# Antibody Fv mutations against a DUF4087 domain-containing protein

Target, a DUF4087 domain-containing protein from Gammaproteobacteria: MKYFVILVSCIIIFSLWPSWSDGPYEVYWIDGEKSLGYSLGEGAYIRRIESPRKMEANEKYISMYACPDDSCGFYYIDKTKDHQFAEASEFVFGPYTKAKFMELQQTMLLPKLDTE

Starting Fv, numbered sequentially along each chain: VH: QVQLQQSDAELVKPGASVKISCKASGYIFTNYYIHWVKQKPEQGLEWIGYINPSSGTAKYNEKFKGKATLTADKSSSTAYMQLNSLTSEDSAVYFCKMEHDFYWGQGTTLTVSS VL: DIVMTQSQKFMSTSLGNRVSVTCKASQNVGNHVAWFQQKPGQSPKTLIYSASKRFSGVPDRFTGSGSGTDFTLTINNVQSEDLAEYFCQQVYSRPLTFGGGTKLEIK

Predicted complex (target, then binder):
Amino acid sequence: MKYFVILVSCIIIFSLWPSWSDGPYEVYWIDGEKSLGYSLGEGAYIRRIESPRKMEANEKYISMYACPDDSCGFYYIDKTKDHQFAEASEFVFGPYTKAKFMELQQTMLLPKLDTE
Amino acid sequence: QVQLQQSDAELVKPGASVKISCKASGYIFTNYYIHWVKQKPEQGLEWIGYINPSSGTAKYNEKFKGKATLTADKSSSTAYMQLNSLTSEDSAVYFCKMEHDFYWGQGTTLTVSS
Amino acid sequence: DIVMTQSQKFMSTSLGNRVSVTCKASQNVGNHVAWFQQKPGQSPKTLIYSASKRFSGVPDRFTGSGSGTDFTLTINNVQSEDLAEYFCQQVYSRPLTFGGGTKLEIK
Repeated sequence: MKYFVILVSCIIIFSLWPSWSDGPYEVYWIDGEKSLGYSLGEGAYIRRIESPRKMEANEKYISMYACPDDSCGFYYIDKTKDHQFAEASEFVFGPYTKAKFMELQQTMLLPKLDTE
Repeated sequence: QVQLQQSDAELVKPGASVKISCKASGYIFTNYYIHWVKQKPEQGLEWIGYINPSSGTAKYNEKFKGKATLTADKSSSTAYMQLNSLTSEDSAVYFCKMEHDFYWGQGTTLTVSS
Repeated sequence: DIVMTQSQKFMSTSLGNRVSVTCKASQNVGNHVAWFQQKPGQSPKTLIYSASKRFSGVPDRFTGSGSGTDFTLTINNVQSEDLAEYFCQQVYSRPLTFGGGTKLEIK
């Protein structure tokens, strides 16, 4: 199915699709801001984190700097616990301070974010 | 099957308050924001605001700050909009809607009559 | 606040025709525009999102186009069930503002 869709849609404009993606996770625009969502296909998403600024992923986790409600912090998602019927509190963690997040990065092997 | 069921029509006097409910079913209530929209026949549609039912955080159109208060009850999968200090300008049909899938409630007609 | 202007309040057409409903934003909103259909006595429903993408289950005779400030909903091969009011909405910046609506009548 996935490869068939790619072959059928030889449309270059799809290369301009989401500015960031990792499997079902995509950054999309909704209601005046960007959000990270879990894609259900056909333009439908389950919102996971609002106002993402920086994101990195590995096979198990997504590391993120985000500013929901104009309050910034560091987050991670445990992708192994997420699915379309999951409650966000089960796999979305944060906000953390930079210092705490860097500690978690090392102890849990979270994807490294470029922080300045 | 996704459904947003709104409370019945209201007839109220000026100065009163009203609380309109929007009960969600057929999906995980906390996964989607609930928006509220006002419709007057001659004036079209106005966005009131939304609520994140997971956190309880709401955002409002500045026009409706002080007029509308949005809340959500996770245990009953119900969103609420309270309208205060009612005047005839508040007479309208009010909709709740779920973000994305664009499911809309059936609407609640509010009539403010002296 | 971003003003969304639908300059035609009423349009009348015949079955099978093509009609275009226009919407102008008071500032650049990119492609962050949705189109809604509201049939008499019903709640609105989404036709188009992201200016040009059809929502699930929407017939392909409905197409959206435009970006920036000028947007168009085109209805090809108009059917009797297309008797409705059509609204644009910008979702670029809060408050999320609607156009004034265009009522389509079908003879």

Nothing was measured at the bench; all structures and binding effects are computed predictions.

## Step 1: VH N31→G / VH Y32→A / VL V91→Y

VH N31 rested on target I46, VH Y32 grazed target L40, Y45 and I46, and VL V91 shared a backbone hydrogen bond with target G32. For predicted binding, these mutations were harmful, and the starting design remained the parent. No reliable pose emerged. Trimming two side chains may have removed support around target I46, or the added tyrosine may have been crowded.

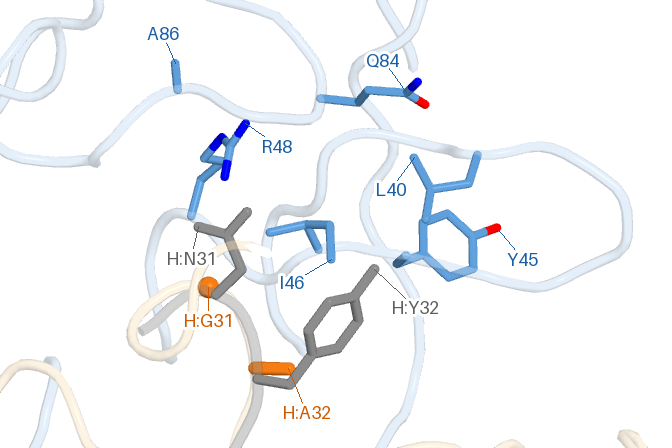
VH N31→G / VH Y32→A near target Y45, I46 and R48, with old side chains gray, new ones orange and target residues blue. These views use one predicted model apiece and draw its polar contacts as dashes; the text goes by what most predictions agree on, which may be fewer bonds.

## Step 2: VH I28→W / VH Y33→Q / VL H32→I

VH I28 lay against target F85, and VL H32 against target W29. VH Y33 contacted target R47 and E50, hydrogen-bonding to the latter. Compared with the parent, this variant gave much looser predicted binding and was dropped. Its placement was uncertain, but losing two rings that lay against the target was a plausible cost.

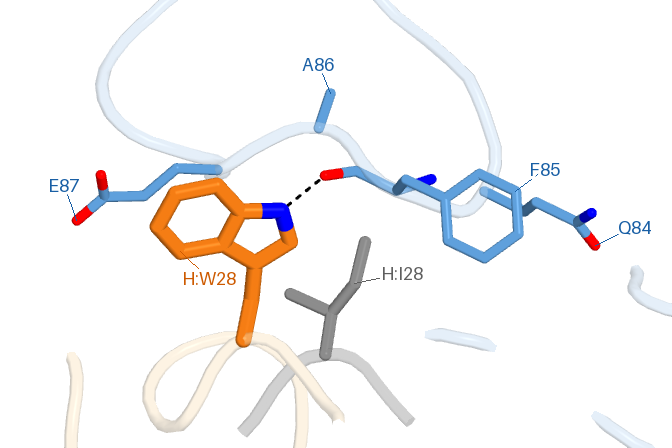
VH I28→W beside target F85 and E87.

## Step 3: VH I28→K / VH Y33→Q

Again the mutations replaced the CDR-H1 residues touching target F85, R47 and E50. The modelled interaction suffered, so the parent stayed. There was no dependable pose to inspect. Glutamine can hydrogen-bond but lacks tyrosine's flat face, and a charged lysine may suit target F85 poorly.

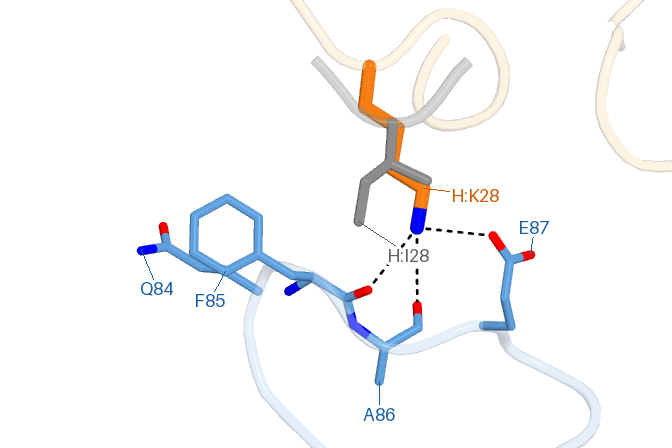
VH I28→K beside target F85 and E87.

## Step 4: VH I28→V / VH S54→N / VL Y92→F

VH I28 touched target F85, VH S54 had no lasting contact, and VL Y92 leaned on target W29. Predicted binding improved, and this variant became the parent.

VH V28 touched both target F85 and E87, while VH N54 stayed unengaged. VL F92 kept the ring contact, and its backbone hydrogen-bonded to target W29 and G32. Elsewhere, VH N31 gained a hydrogen bond to target R48, and VH T30 lost one to target E87. The loops may have seated more closely, though no single mutation could be credited.

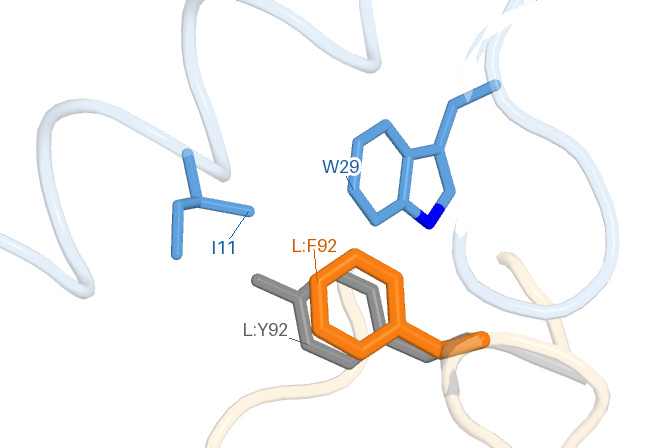
VL Y92→F near target I11 and W29, with the old binder overlaid on the new pose.

## Step 5: VH N31→Y / VH Y33→D / VL K53→S

VH N31 contacted target I46 and hydrogen-bonded to target R48 and the A86 backbone. VH Y33 lay on target R47 and E50, and VL K53 brushed target E42. Here the mutations sharply lowered predicted binding and were discarded. The complex could not be modelled with confidence. Aspartate might have been repelled by target E50, and tyrosine probably could not reproduce the asparagine's bonds.

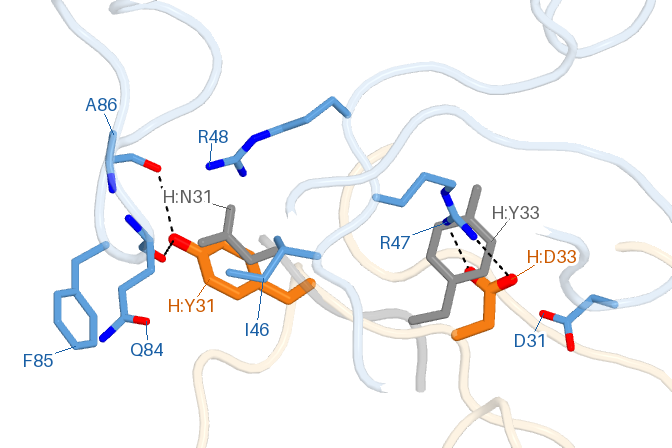
VH N31→Y / VH Y33→D among target I46, R47, R48 and A86.

## Step 6: VH N52→L / VH H100→F

VH N52 hydrogen-bonded to target E50. VH H100, in CDR-H3, sat against target I30, A44 and Y45 and bonded to the Y45 backbone. For predicted binding, the pair was very harmful, and the parent was kept. No trustworthy pose resulted. Neither new side chain can form hydrogen bonds, which may have left polar target groups without partners.

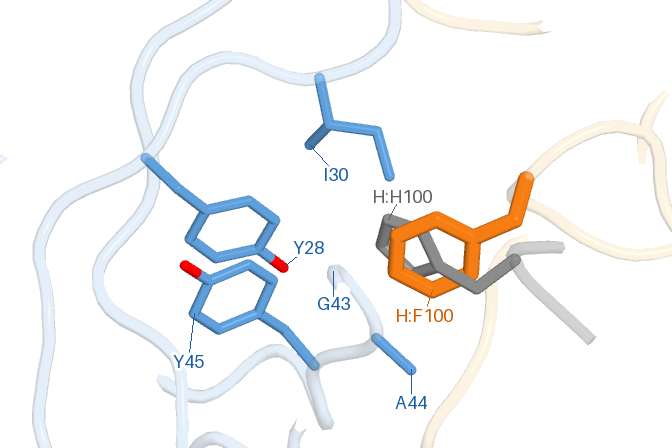
VH H100→F near target I30, A44 and Y45.

## Step 7: VH T30→S / VL L96→Y

VH T30 only skimmed target E87, whereas VL L96 pressed against target D31. Relative to the parent, the variant produced far looser computed binding and was set aside. Its pose was unresolved. Crowding at target D31 by the larger tyrosine seemed likelier than a cost from the mild serine swap, but neither was tested alone.

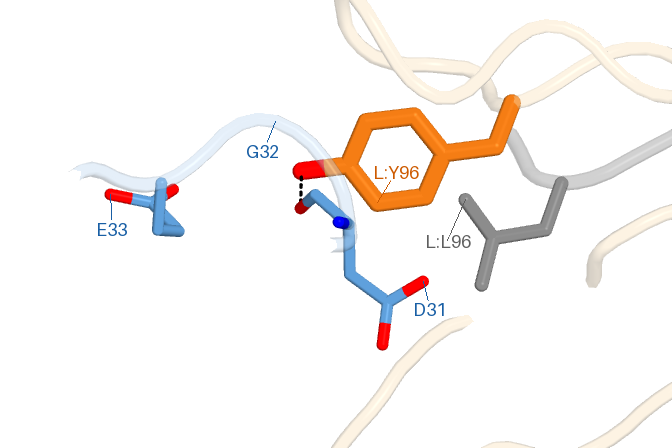
VL L96→Y near target D31, G32 and E33.

## Step 8: VH Y33→W / VL R94→Y

VH Y33 engaged target R47 and E50, and VL R94 hydrogen-bonded to the target D31 backbone. The predicted interaction suffered badly, leaving the parent unchanged. No convincing pose was found. Tryptophan lacks the hydroxyl that probably reached target E50, and replacing arginine removed a positive charge beside an acidic loop.

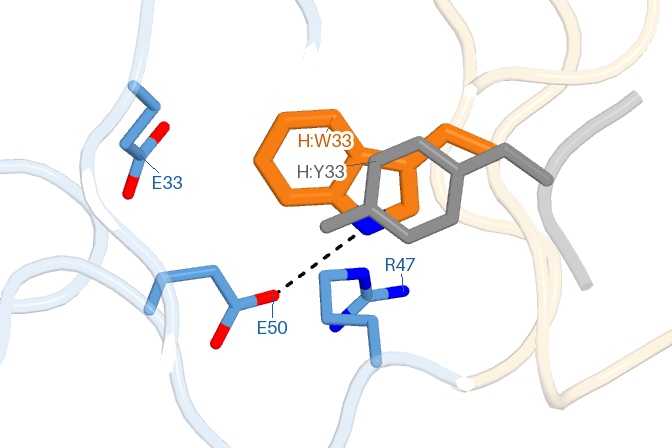
VH Y33→W beside target R47 and E50.

## Step 9: VH H100→Q / VL K53→I

VH H100 contacted target I30, A44 and Y45 and bonded to the Y45 backbone, while VL K53 scarcely reached target E42. Modelled binding improved, and both mutations were carried forward.

VH Q100 preserved the backbone bond and the contacts with target I30 and Y45. VL I53 settled against target E42, where VL Y49 lost its packing. A flexible amide may have met the backbone more comfortably than a ring, although the isoleucine could equally have supplied the gain.

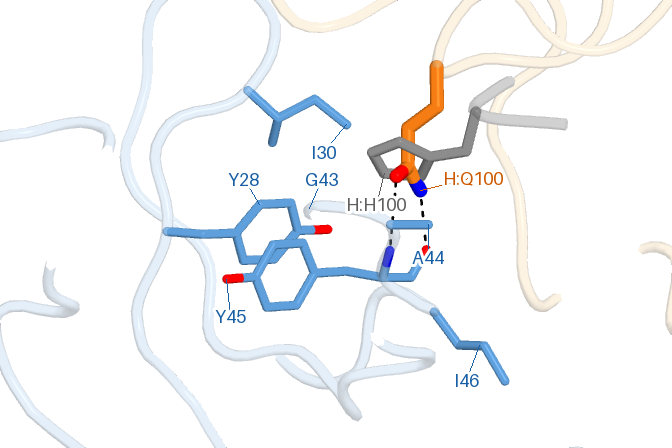
VH H100→Q near target I30, A44 and Y45.

## Step 10: VH Q100→M / VL V91→H

VH Q100 touched target I30 and Y45 and bonded to the Y45 backbone. VL V91 now shared its backbone hydrogen bond with target D31. Here the mutations lowered predicted binding and were not kept.

VL H91 retained its bond, but VH M100 touched only target I30. Methionine is close to glutamine in size, so the missing amide was a likely cause, though histidine's bulk may have contributed.

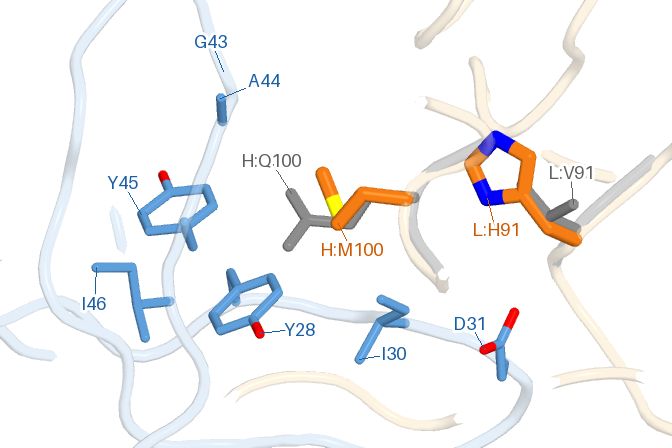
VH Q100→M / VL V91→H near target I30, D31 and Y45.

## Step 11: VL S52→T / VL F92→Y / VL R94→I

VL S52 made no persistent contact. VL F92 lay on target W29 and bonded through its backbone to target W29 and G32, and VL R94 bonded to the target D31 backbone. For computed binding, the set was detrimental, so the parent stood.

VL T52 remained unengaged, and VL Y92 matched the phenylalanine's contacts. VL I94 touched target D31 without the hydrogen bond, suggesting that nonpolar packing was a poor substitute for arginine.

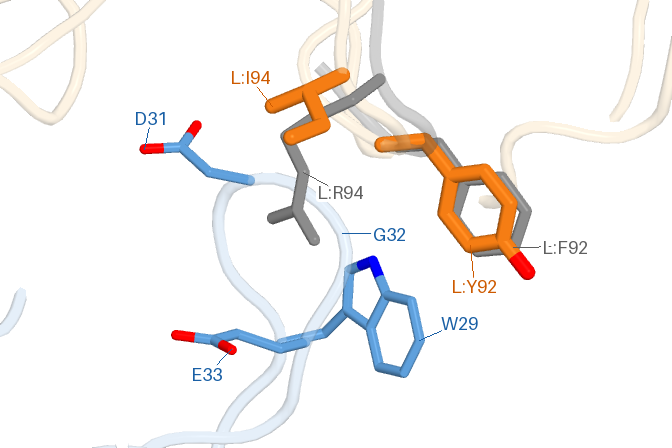
VL F92→Y / VL R94→I near target W29, D31, G32 and E33.

## Step 12: VH T57→V / VL V91→G

VH T57, in CDR-H2, touched and hydrogen-bonded to target D69. VL V91 bonded backbone to backbone with target D31. Against the parent, this pair produced tighter predicted binding and was adopted.

VH V57 kept only the packing, and VL G91 kept its bond. New links appeared elsewhere: a backbone bond between VH N31 and target R47, a hydrogen bond from VH N52 to target D69, and a salt bridge from VH K59 to target D70. Removing the VL side chain may have let the target settle closer, but its effect was not separated from that of VH V57.

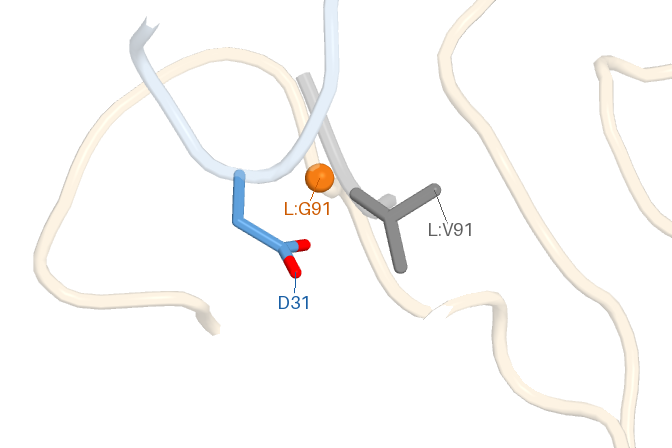
VL V91→G beside target D31.

## Step 13: VH Y33→S / VH S55→Y

VH Y33 lay across target R47 and E50 and bonded to E50, while VH S55 bonded to target D69. The modelled interaction suffered, and the parent was retained.

VH S33 hydrogen-bonded to target R47, and VH Y55 touched target P68. VH N52 switched from target D69 to R47 and E50, and VH N31 lost its backbone bond to target R47. The new contacts apparently could not repay the missing ring and lost bonds to target D69.

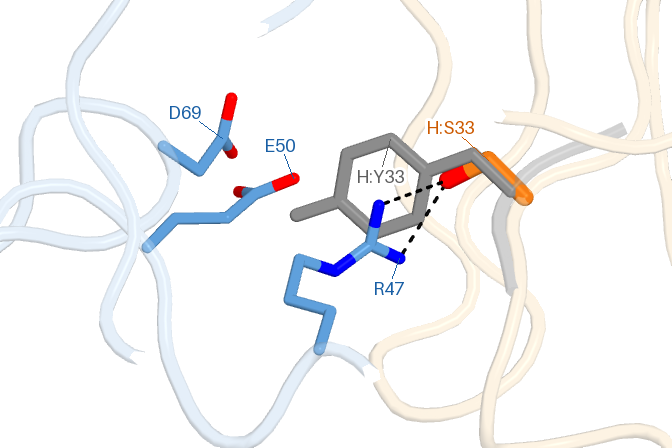
VH Y33→S near target R47, E50 and D69.

## Step 14: VL N31→W / VL H32→L

In CDR-L1, VL N31 had no stable contact and VL H32 rested on target W29. Predicted binding deteriorated, and both mutations were dropped.

VL W31 merely grazed target I13, and VL L32 still touched target W29. However, VH V28 lost target E87 and VH N52 lost its bond to target D69. These distant losses hinted at a shifted pose, which the local contacts did not explain.

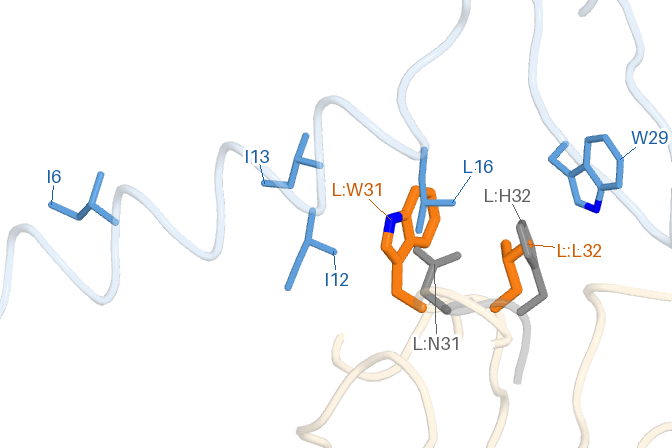
VL H32→L / VL N31→W near target I13 and W29.

## Step 15: VH Q100→Y / VL G91→V

VH Q100 contacted target I30 and Y45 and bonded to the Y45 backbone, and VL G91 bonded to the target D31 backbone. Here the mutations greatly lowered predicted binding, and the parent stayed.

VH Y100 added contact with target Y28 but lost the backbone bond. VL V91 bonded to target W29 and G32 instead of D31. VH Y32 gained a bond to the target Y45 backbone, and VL R94 a salt bridge to target E50. Meanwhile, VH N31 lost its bond to target R47, VL F92 its bond to target W29, and VL I53 its contact with target E42. The added bulk probably forced a less favorable fit.

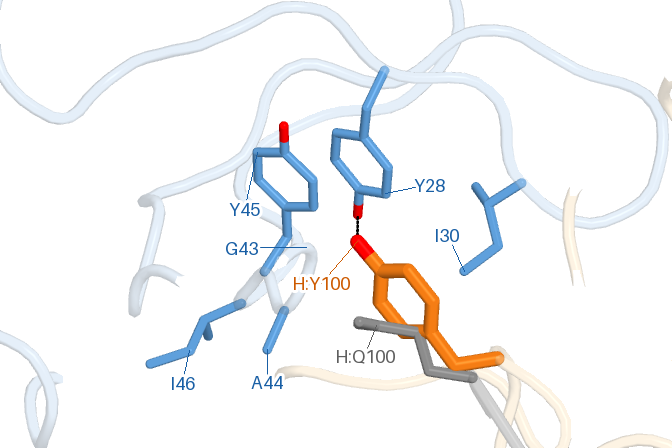
VH Q100→Y near target Y28, I30 and Y45.

## Final design and the target's preferences

The best design came from step 12. It carried VH I28→V / S54→N / T57→V / H100→Q and VL K53→I / V91→G / Y92→F. Its interface was modelled confidently, and its predicted binding was far better than the start's.

Final sequence: VH: QVQLQQSDAELVKPGASVKISCKASGYVFTNYYIHWVKQKPEQGLEWIGYINPNSGVAKYNEKFKGKATLTADKSSSTAYMQLNSLTSEDSAVYFCKMEQDFYWGQGTTLTVSS VL: DIVMTQSQKFMSTSLGNRVSVTCKASQNVGNHVAWFQQKPGQSPKTLIYSASIRFSGVPDRFTGSGSGTDFTLTINNVQSEDLAEYFCQQGFSRPLTFGGGTKLEIK

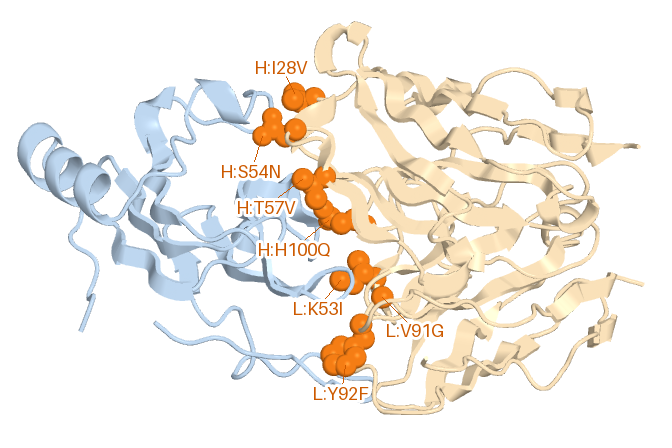
The final complex, with the target pale blue, the binder pale orange and side chains differing from the start as orange spheres.

Because mutations always came in groups, each preference was an inference. Along target Y45–E50, the predictions favored asparagine at VH 31, tyrosine at VH 33 and a hydrogen-bonding glutamine at VH 100. The unmutated VH E99 formed a salt bridge with target R47.

Around target W29–E33, they favored rings at VL 32 and 92, glycine at VL 91, arginine at VL 94 and leucine at VL 96, with VH H35 bonding to target D31. At the edges, valine at VH 28 suited target F85, and isoleucine at VL 53 suited target E42. Target D69 and D70 were met by polar VH N52, S55 and K59, alongside VH V57.

The predictions argued against replacing VH Y33, adding bulk at VL 91 or 96, and trading the hydrogen bonds of VH 31, VH 100 or VL 94 for larger or greasier side chains.